A minibinder against bacterial gluconokinase

The target was bacterial gluconokinase, the enzyme that phosphorylates gluconate using ATP. The site comprised a glycine-rich loop and the helix following it, an acidic patch, and flanking stretches bearing nonpolar side chains.

Target sequence: MAAPLPPLLVVMGVSGSGKSTVGAALAQRLGVPFADADDFHPPANIAKMTAGYALDDDDRHPWLEAIGEWLEEHAPRGGVISCSALKRSYRDQLRDHAPSISLVHLHGSREVIARRQSSRPGHFMPTSLLDSQFATLEPLGADEHGLVIDVDQEVDAIVDEYVARTTVRLSIVPPLNTAQES

The starting binder, a helical protein of 74 residues: MDYRDEIREYIDRRAEQMEQVFRRLEDMDDEKAERIFERLLVLLAGDFTSEEFRLFRERLRENPRYYRFFGEEQ

Computed backbone of the complex, before any changes:
């Protein structure tokens, strides 16, 4: 009998959802490496944004390829990457590299996310940018492996919720790190 | 390793990236540099929580050039 694959997670959501912090906390809990998709932009993307231009999907393609390669490399041992992954087509590109990924969508209503951003001292994020991200966001499809977790809770509570929902039979089965399902 | 230490290192990397890019912007007029800085904030810091963003800004405050773009005093 083949052992279950270790968890390979993409923590997704709009700006202000806490993907990097939750992702790092999940990786620590699961005992796997963490990476942030923002570290994967090719130099051409950095140069374009430095020149004052927004990225388009052609710019995102090589970025998503680099992320997919990281996921493929880490599939045997597990890993967590934080990546907005707002469109289904972006998630499909990642899944082509690593079919075993599971999405963790840190969800908050536009109102909840906006309040979190507006209450942060010195934070500078135009509201039109948040509107654009919500307009771009395509929720997880019913055929996508993953789950949706409310952003409006403490980081440790989000991590506990993930663990509880992926190990529903803990009292009967071995510990999560050897679990038959995740 | 505590994930908070890992996030602190992540914040430091983002601040270093921003500083490198901003040095390339230093000869631009303030209005143009501010617009580019806003877009870079989304790329490099857009997912920070309020606490993470505060730490990011504090890292950048070691360079007085950034103060005017945040609209804050020392």
């Amino acid at each position: 009998m083949a052992a279950p694959l270790p968890p390979l997670l993409v923590v997704m959501g709009v700006s202000g959802s806490g993907k990097s912090t939750v992702g790092a906390a999940l990786a620590q809990r699961l005992g796997v490496p963490f990476a942030d998709a923002d570290d994967f932009h090719p130099p051409a993307n950095i140069a374009k944004m430095t020149a004052g231009y927004a990225l388009d999907d052609d710019d995102r393609h090589p970025w998503l390829e680099a992320i997919g390669e990281w996921l493929e490399e880490h599939a045997p041992r597990g890993g967590v990457i934080s990546c907005s992954a707002l469109k289904r087509s972006y998630r499909d590109q990642l899944r082509d590299h690593a079919p075993s990924i599971s999405l963790v969508h840190l969800h908050g209503s536009r109102e909840v996310i906006a309040r979190r951003q507006s209450s942060r001292p010195g934070h500078f994020m135009p509201t039109s940018l948040l509107d654009s991200q919500f307009a771009t966001l395509e929720p997880l499809g019913a055929d996508e492996h993953g789950l949706v977790i409310d952003v409006d809770q403490e980081v440790d509570a989000i991590v506990d919720e993930y663990v509880a929902r992926t190990t529903v039979r803990l009292s009967i089965v071995p510990p999560l790190n050897t679990a038959q399902e995740s | 390793m505590d994930y908070r230490d890992e996030i602190r290192e992540y914040i430091d990397r983002r601040a270093e990236q921003m500083e490198q890019v901003f040095r390339r912007l230093e000869d631009m007029d303030d209005e143009k540099a501010e617009r580019i800085f806003e877009r870079l904030l989304v790329l490099l810091a857009g997912d920070f929580t309020s606490e993470e963003f505060r730490l990011f800004r504090e890292r950048l405050r070691e360079n007085p050039r950034y103060y005017r773009f945040f609209g804050e005093e020392q």

All structures and effects described here were computed, and none was confirmed by experiment. At each step, a script made one or more swaps in the parent sequence, meaning the best binder up to that point.

Step 1. R13N/I36K changed Arg13 in the binder's first helix, which formed a salt bridge with target Asp39, and Ile36 in its second, which rested against target Thr50 and Gly52. The pair was expected to weaken binding greatly and was dropped. The variant could not be placed reliably on the target. Losing the charge pair, putting a charge at a packing position, or both may have been responsible.

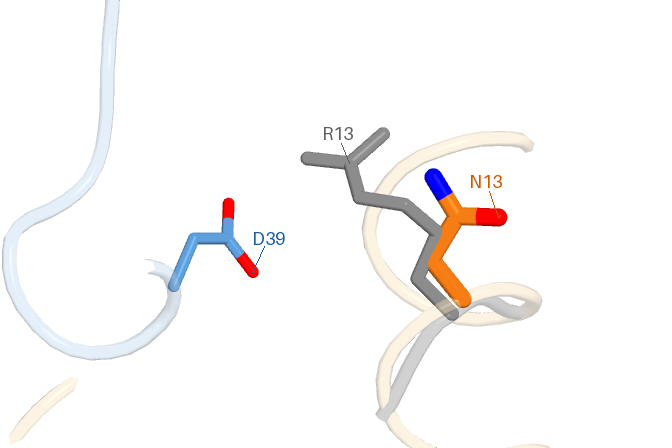
R13N near target Asp39, with the old side chain gray, the new one orange and target residues blue. In every panel, a dashed line is a polar contact in that particular model; the text goes by what most predictions agree on, which may be fewer bonds.

Step 2. A45T altered a second-helix alanine that had no consistent contact with the target. If tested, the variant was predicted to come out level with the parent sequence, which was retained. Threonine found no steady partner either, which probably explains the indifference. Binder Glu6 and Val21 lost their packing against target Phe34 and Thr50, respectively, at no evident cost.

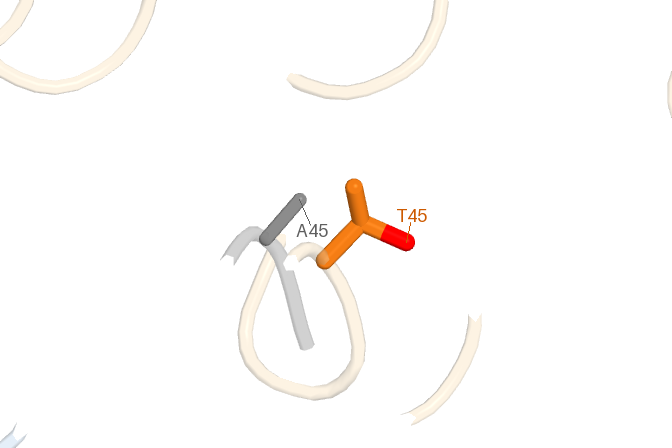
A45T, with no target residue near enough to be drawn.

Step 3. E38A shortened a second-helix glutamate that lay against target Phe124. Had it been adopted, the target would have been held far more weakly, according to the prediction. No dependable arrangement of the complex emerged. The glutamate's methylene groups may have covered the aromatic ring, although that contact alone hardly explains so large a loss.

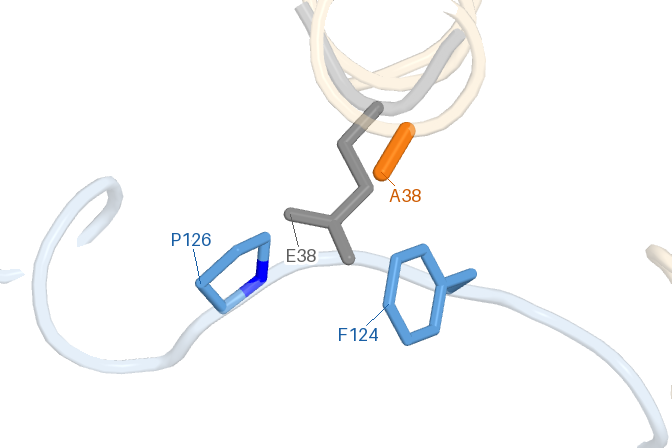
E38A beside target Phe124 and Pro126.

Step 4. F53A removed a ring in the binder's third helix that leaned on target His123. Under this swap, predicted affinity went down, and phenylalanine stayed. The variant's position on the target was uncertain. A methyl group probably could not replace the ring's broad packing surface.

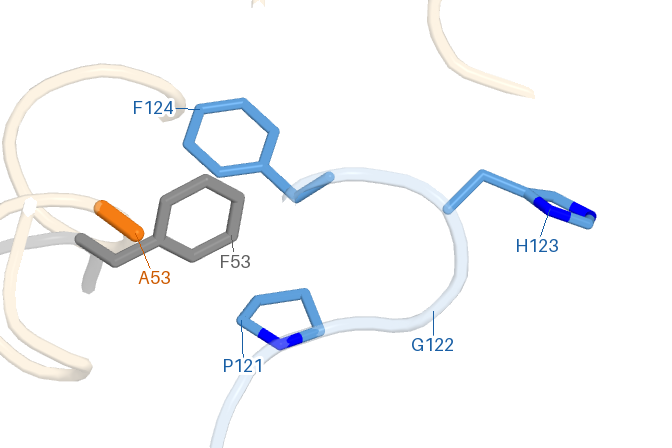
F53A near target Pro121, Gly122, His123 and Phe124.

Step 5. Y10H/F53R replaced the same phenylalanine along with first-helix Tyr10, which touched target Ser20 and Asp36 and hydrogen-bonded to the latter. The variant's computed binding fell far short of the parent sequence's, and it was discarded. It had no well-defined binding mode. Losing the ring at position 53 plausibly contributed, but the two effects could not be separated.

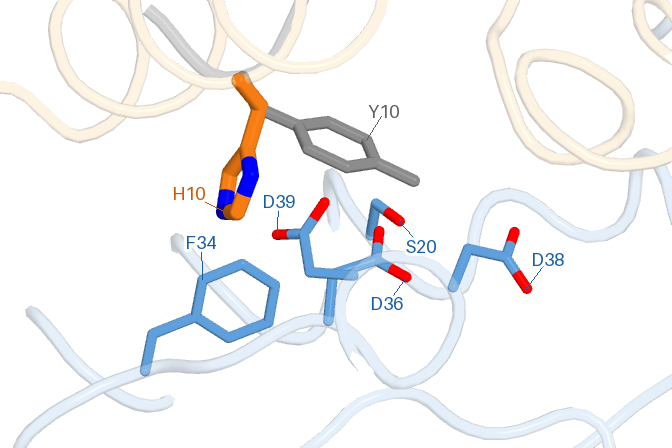
Y10H among target Ser20, Phe34, Asp36, Asp38 and Asp39.

Step 6. R14F exchanged a first-helix arginine that lay against target Asp38 and formed a salt bridge with target Asp39. Modelled with the target, the variant appeared to be a much weaker binder and was not kept. No trustworthy placement was found. The likely reason was that a nonpolar ring offers clustered carboxylates neither an opposite charge nor hydrogen bonds.

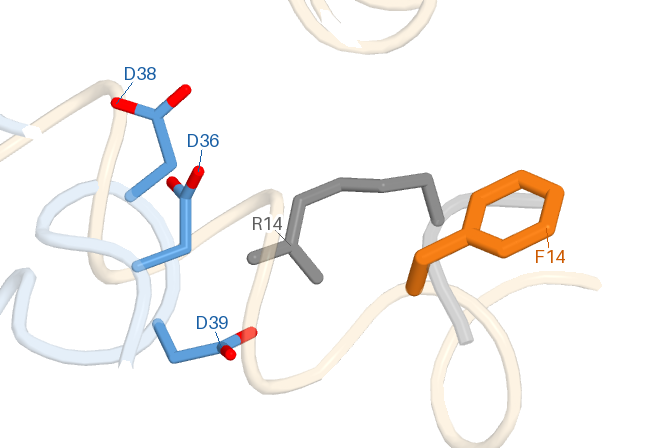
R14F beside target Asp36, Asp38 and Asp39.

Step 7. Y10L returned to the binder tyrosine that touched target Ser20 and hydrogen-bonded to target Asp36. The swap was expected to improve binding greatly, and the variant became the parent sequence. Leucine still packed against target Asp36, without the hydrogen bond. Binder Asp47, in the loop after the second helix, gained a hydrogen bond to the backbone of target Gly16, and binder Arg24 reached target Thr50, while binder Glu6, Arg14 and Val21 lost packing contacts. The smaller side chain may have let the whole binder settle better, a benefit outweighing the lost hydrogen bond.

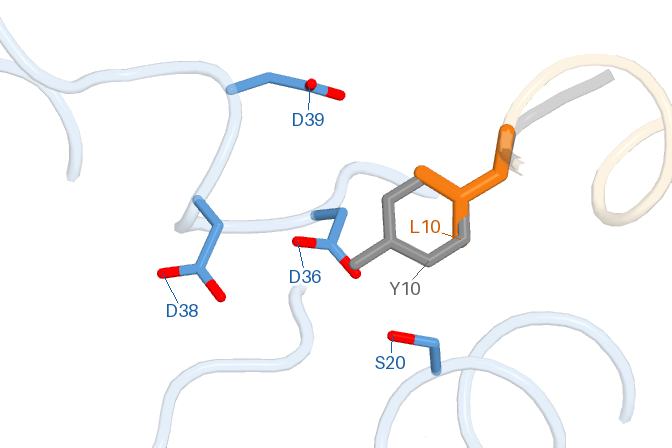
Y10L near target Ser20, Asp36, Asp38 and Asp39.

Step 8. R39Q/R57V changed second-helix Arg39, which hydrogen-bonded to the backbone of target Gly52, and third-helix Arg57, which grazed target Pro121. In a test, the variant would be expected to finish behind the parent sequence, so it was set aside. Gln39 only brushed target Met49 and Gly52, while Val57 met target Phe124. Binder Tyr3 and Arg14 gained packing, but binder Asp47 lost its bond to target Gly16 and sat near the like charge of target Asp36. The lost hydrogen bonds and this repulsion may have outweighed the gains.

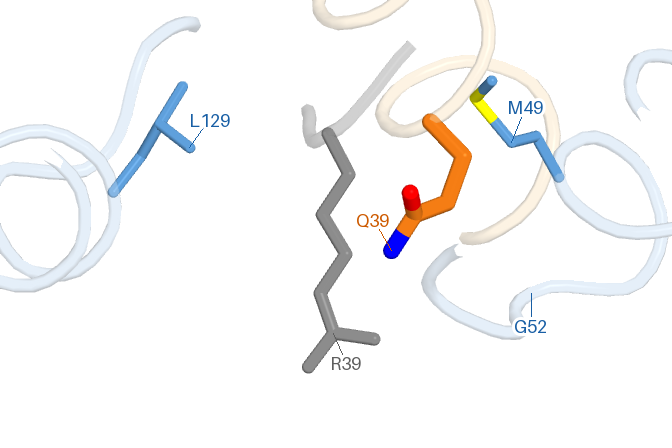
R39Q near target Met49, Gly52 and Leu129.

Step 9. M28K altered a methionine in the loop between the binder's first two helices, in glancing contact with target Thr50. Were it adopted, the target was predicted to be held equally tightly, and the parent sequence stood. Lysine made the same marginal contact, suggesting a position peripheral enough to accept a charge.

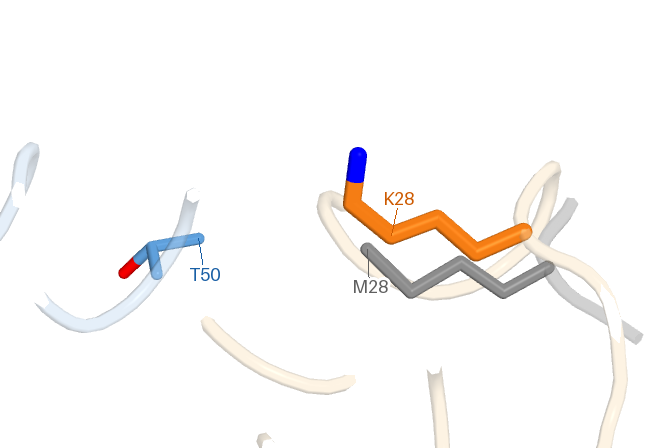
M28K beside target Thr50.

Step 10. L10F put a ring in place of the binder leucine that rested on target Asp36. Under this swap, computed affinity fell, and leucine was kept. Phenylalanine touched target Ser20 as well as Asp36, and binder Tyr3 and Arg39 added packing, yet binder Asp47 lost its bond to target Gly16. Since tyrosine had also trailed leucine, aromatic bulk here probably hindered the seating of the binder's loop. More contacts did not guarantee a better fit.

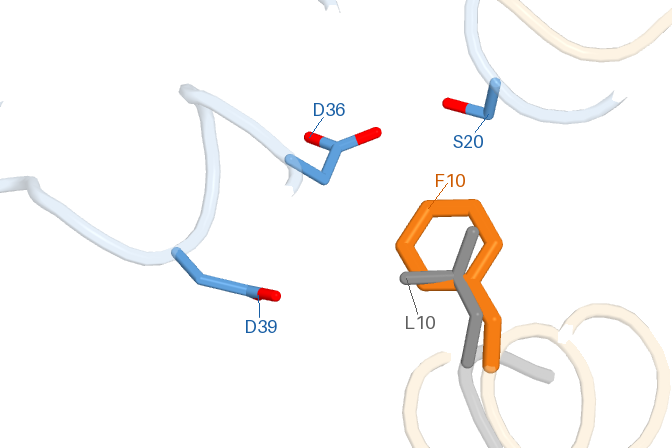
L10F near target Ser20, Asp36 and Asp39.

Step 11. R14T/L25V changed two first-helix residues: Arg14, now salt-bridged to target Asp36 and Asp39, and Leu25, which skimmed target Thr50. The variant's predicted binding greatly underperformed that of the parent sequence, and neither swap was retained. Its placement was unreliable. In light of step 6, the missing arginine was the likelier cause, though L25V was never tried alone.

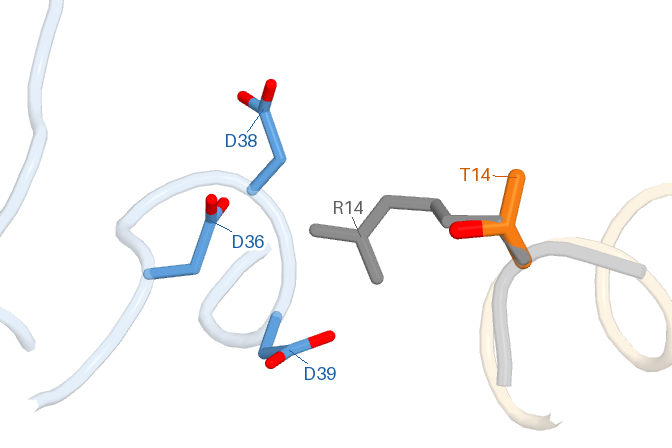
R14T beside target Asp36, Asp38 and Asp39.

Step 12. L10F/F53I replaced binder Leu10, which lay on target Asp36, and binder Phe53, which had no persistent target contact in this parent sequence. In the modelled complex, the variant seemed a far weaker binder, and it was dropped. It found no convincing position. L10F alone had cost less, so F53I probably added to the damage. Direct contacts did not explain this, but the ring may have supported the binder's own structure.

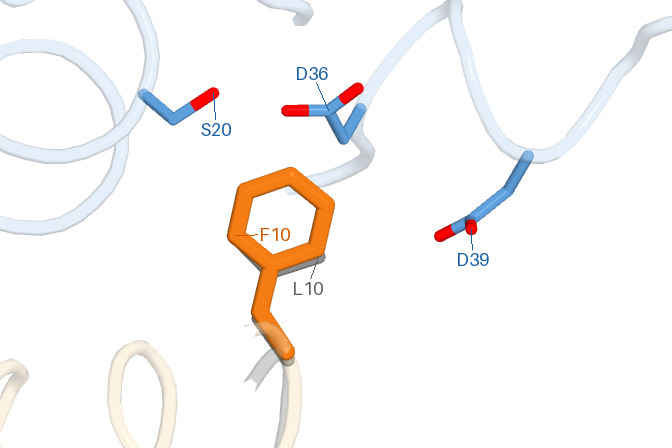
L10F with target Ser20, Asp36 and Asp39.

Step 13. L40F/S50D changed second-helix Leu40, which packed against target Met49 and Thr50, and third-helix Ser50, which hydrogen-bonded to target Arg120. The pair was expected to improve binding, and both swaps entered the parent sequence. Phe40 kept the old partners and also reached target Ile46. Asp50 formed a salt bridge with target Arg120 and a hydrogen bond with target Ser119, while binder Arg14 regained contact with target Asp38. Wider nonpolar coverage, the new charge pair, or both could account for the gain.

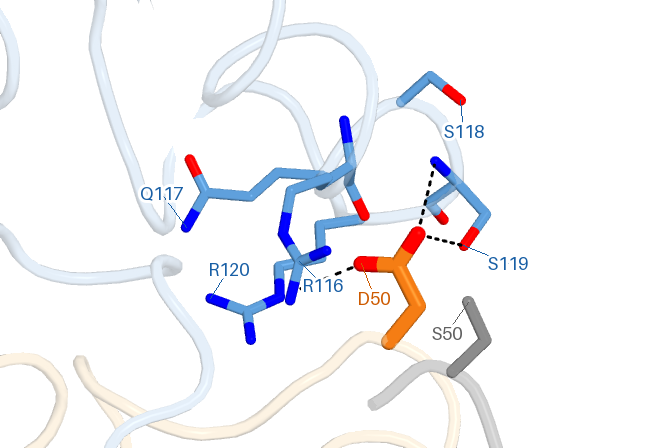
S50D beside the target stretch from Arg116 to Arg120.

Step 14. I7M/L43M replaced first-helix Ile7, which sat against target Ser20, Thr21 and Ala24, and second-helix Leu43, which touched target Met49. If tested, the variant was predicted to come out ahead, and it became the parent sequence. Met7 kept the same neighbours, and Met43 touched target His41 as well as Met49. Flexible, unbranched side chains may have followed the surface more closely, although neither swap could be credited separately.

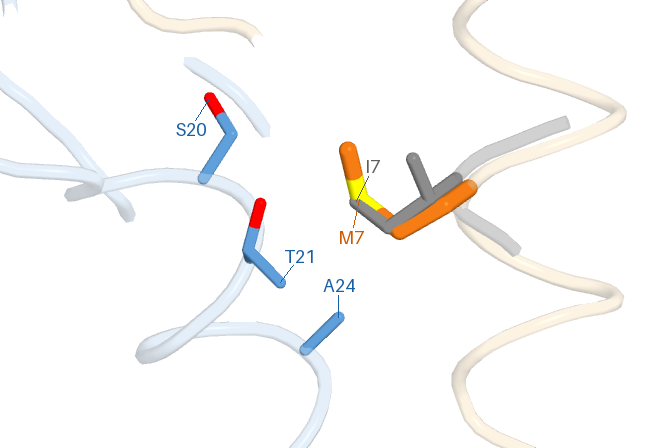
I7M against target Ser20, Thr21 and Ala24.

Step 15. F53Y added a hydroxyl to binder Phe53, which by now rested on target Arg120 and Phe124. Had it been adopted, the predicted hold on the target would have been about as tight, so phenylalanine remained. Tyrosine preserved both contacts and added target Pro121, and binder Arg39 regained its bond to the backbone of target Gly52. The ring, common to both residues, seemed to be what counted.

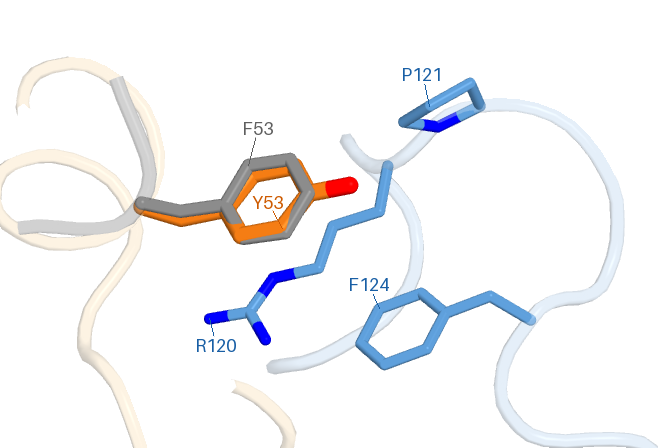
F53Y near target Arg120, Pro121 and Phe124.

Step 16. M1Q/R14M changed the binder's first residue, which scarcely reached target Gln28, and binder Arg14, which bridged target Asp36 and Asp39 and lay against Asp38. Under these swaps, computed affinity dropped steeply, and the parent sequence was kept. The bound arrangement was uncertain. Methionine offers length without charge, so the result again pointed to the salt bridges, though M1Q could not be excluded.

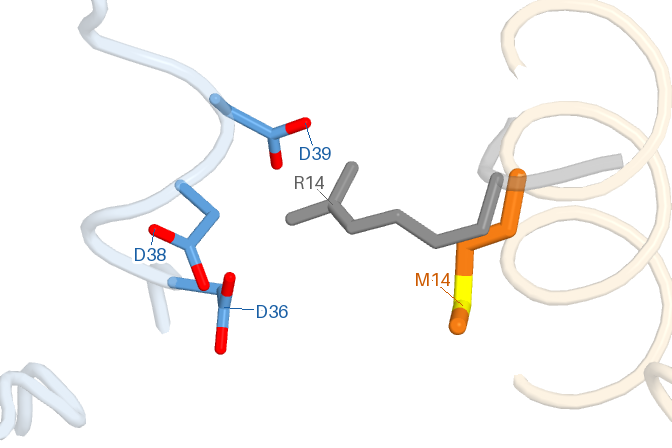
R14M beside target Asp36, Asp38 and Asp39.

Step 17. R24E/E34M reversed the charge of first-helix Arg24, which leaned on target Thr50, and replaced second-helix Glu34, which had no regular target partner. The variant's predicted binding paralleled that of the parent sequence, and it was not carried forward. Glu24 still met target Thr50, Met34 remained unengaged, and binder Phe37 gained contact with target Phe124. Charge apparently mattered little at these positions, unless the two effects cancelled.

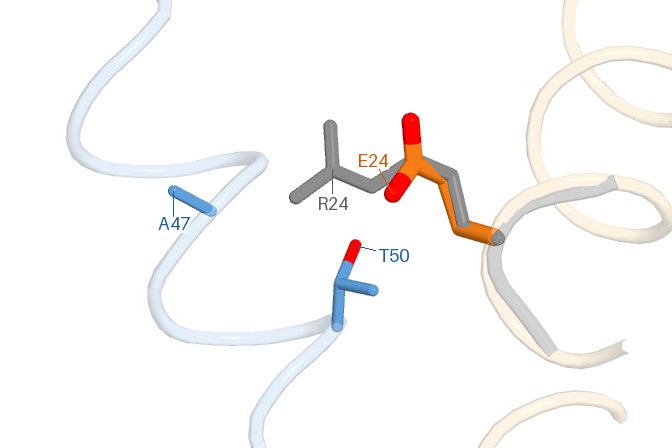
R24E near target Ala47 and Thr50.

The best design overall came from step 14. It carried I7M/Y10L/L40F/L43M/S50D and was predicted to bind far better than the starting binder, through a confidently modelled interface.

Final sequence: MDYRDEMRELIDRRAEQMEQVFRRLEDMDDEKAERIFERFLVMLAGDFTDEEFRLFRERLRENPRYYRFFGEEQ

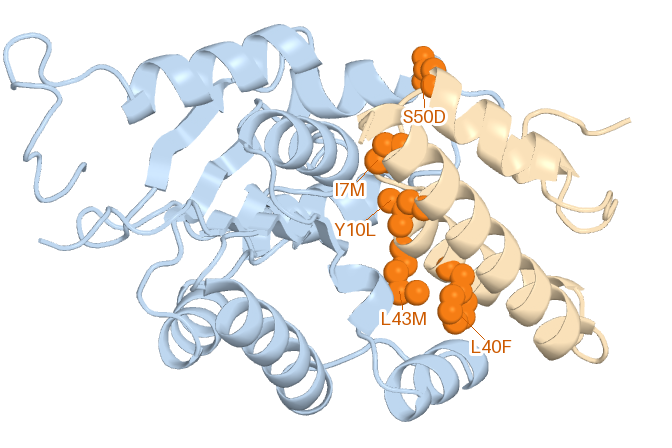
The final complex, with the target pale blue, the binder pale orange and the side chains that differ from the start as orange spheres.

Along the binder's first helix, the predictions favored positive charge facing the target's acidic patch. Binder Arg14 paired with target Asp36 and Asp39, and binder Arg13 with target Asp39; every variant lacking either arginine fared far worse, although only R14F was tried alone. Position 10 favored leucine over tyrosine or phenylalanine. Binder Tyr3 and Met7 covered the target helix around Thr21 and Ala24.

Along the second helix, they favored nonpolar coverage, with binder Ile36, Phe40 and Met43 against the target stretch from His41 to Gly52, and binder Leu41 and Val42 against target Phe124. Glutamate was strongly preferred to alanine at binder position 38. In the following loop, binder Asp47 accepted backbone hydrogen bonds from target Gly16 through Ser20 and paired with target Lys19, much as a phosphate would, though it was never itself swapped. In the third helix, the favored residues were aspartate at 50, opposite target Arg120, and phenylalanine or tyrosine at 53. Support for the choices at 7, 40, 43 and 50 came only from paired swaps.

The predictions argued against neutralizing binder position 14, trimming 38 to alanine, restoring a ring at 10 or removing the one at 53, and against changes that loosened binder Asp47 from the target's glycine-rich loop. The swaps tried at binder positions 24, 28, 34 and 45 offered no predicted advantage.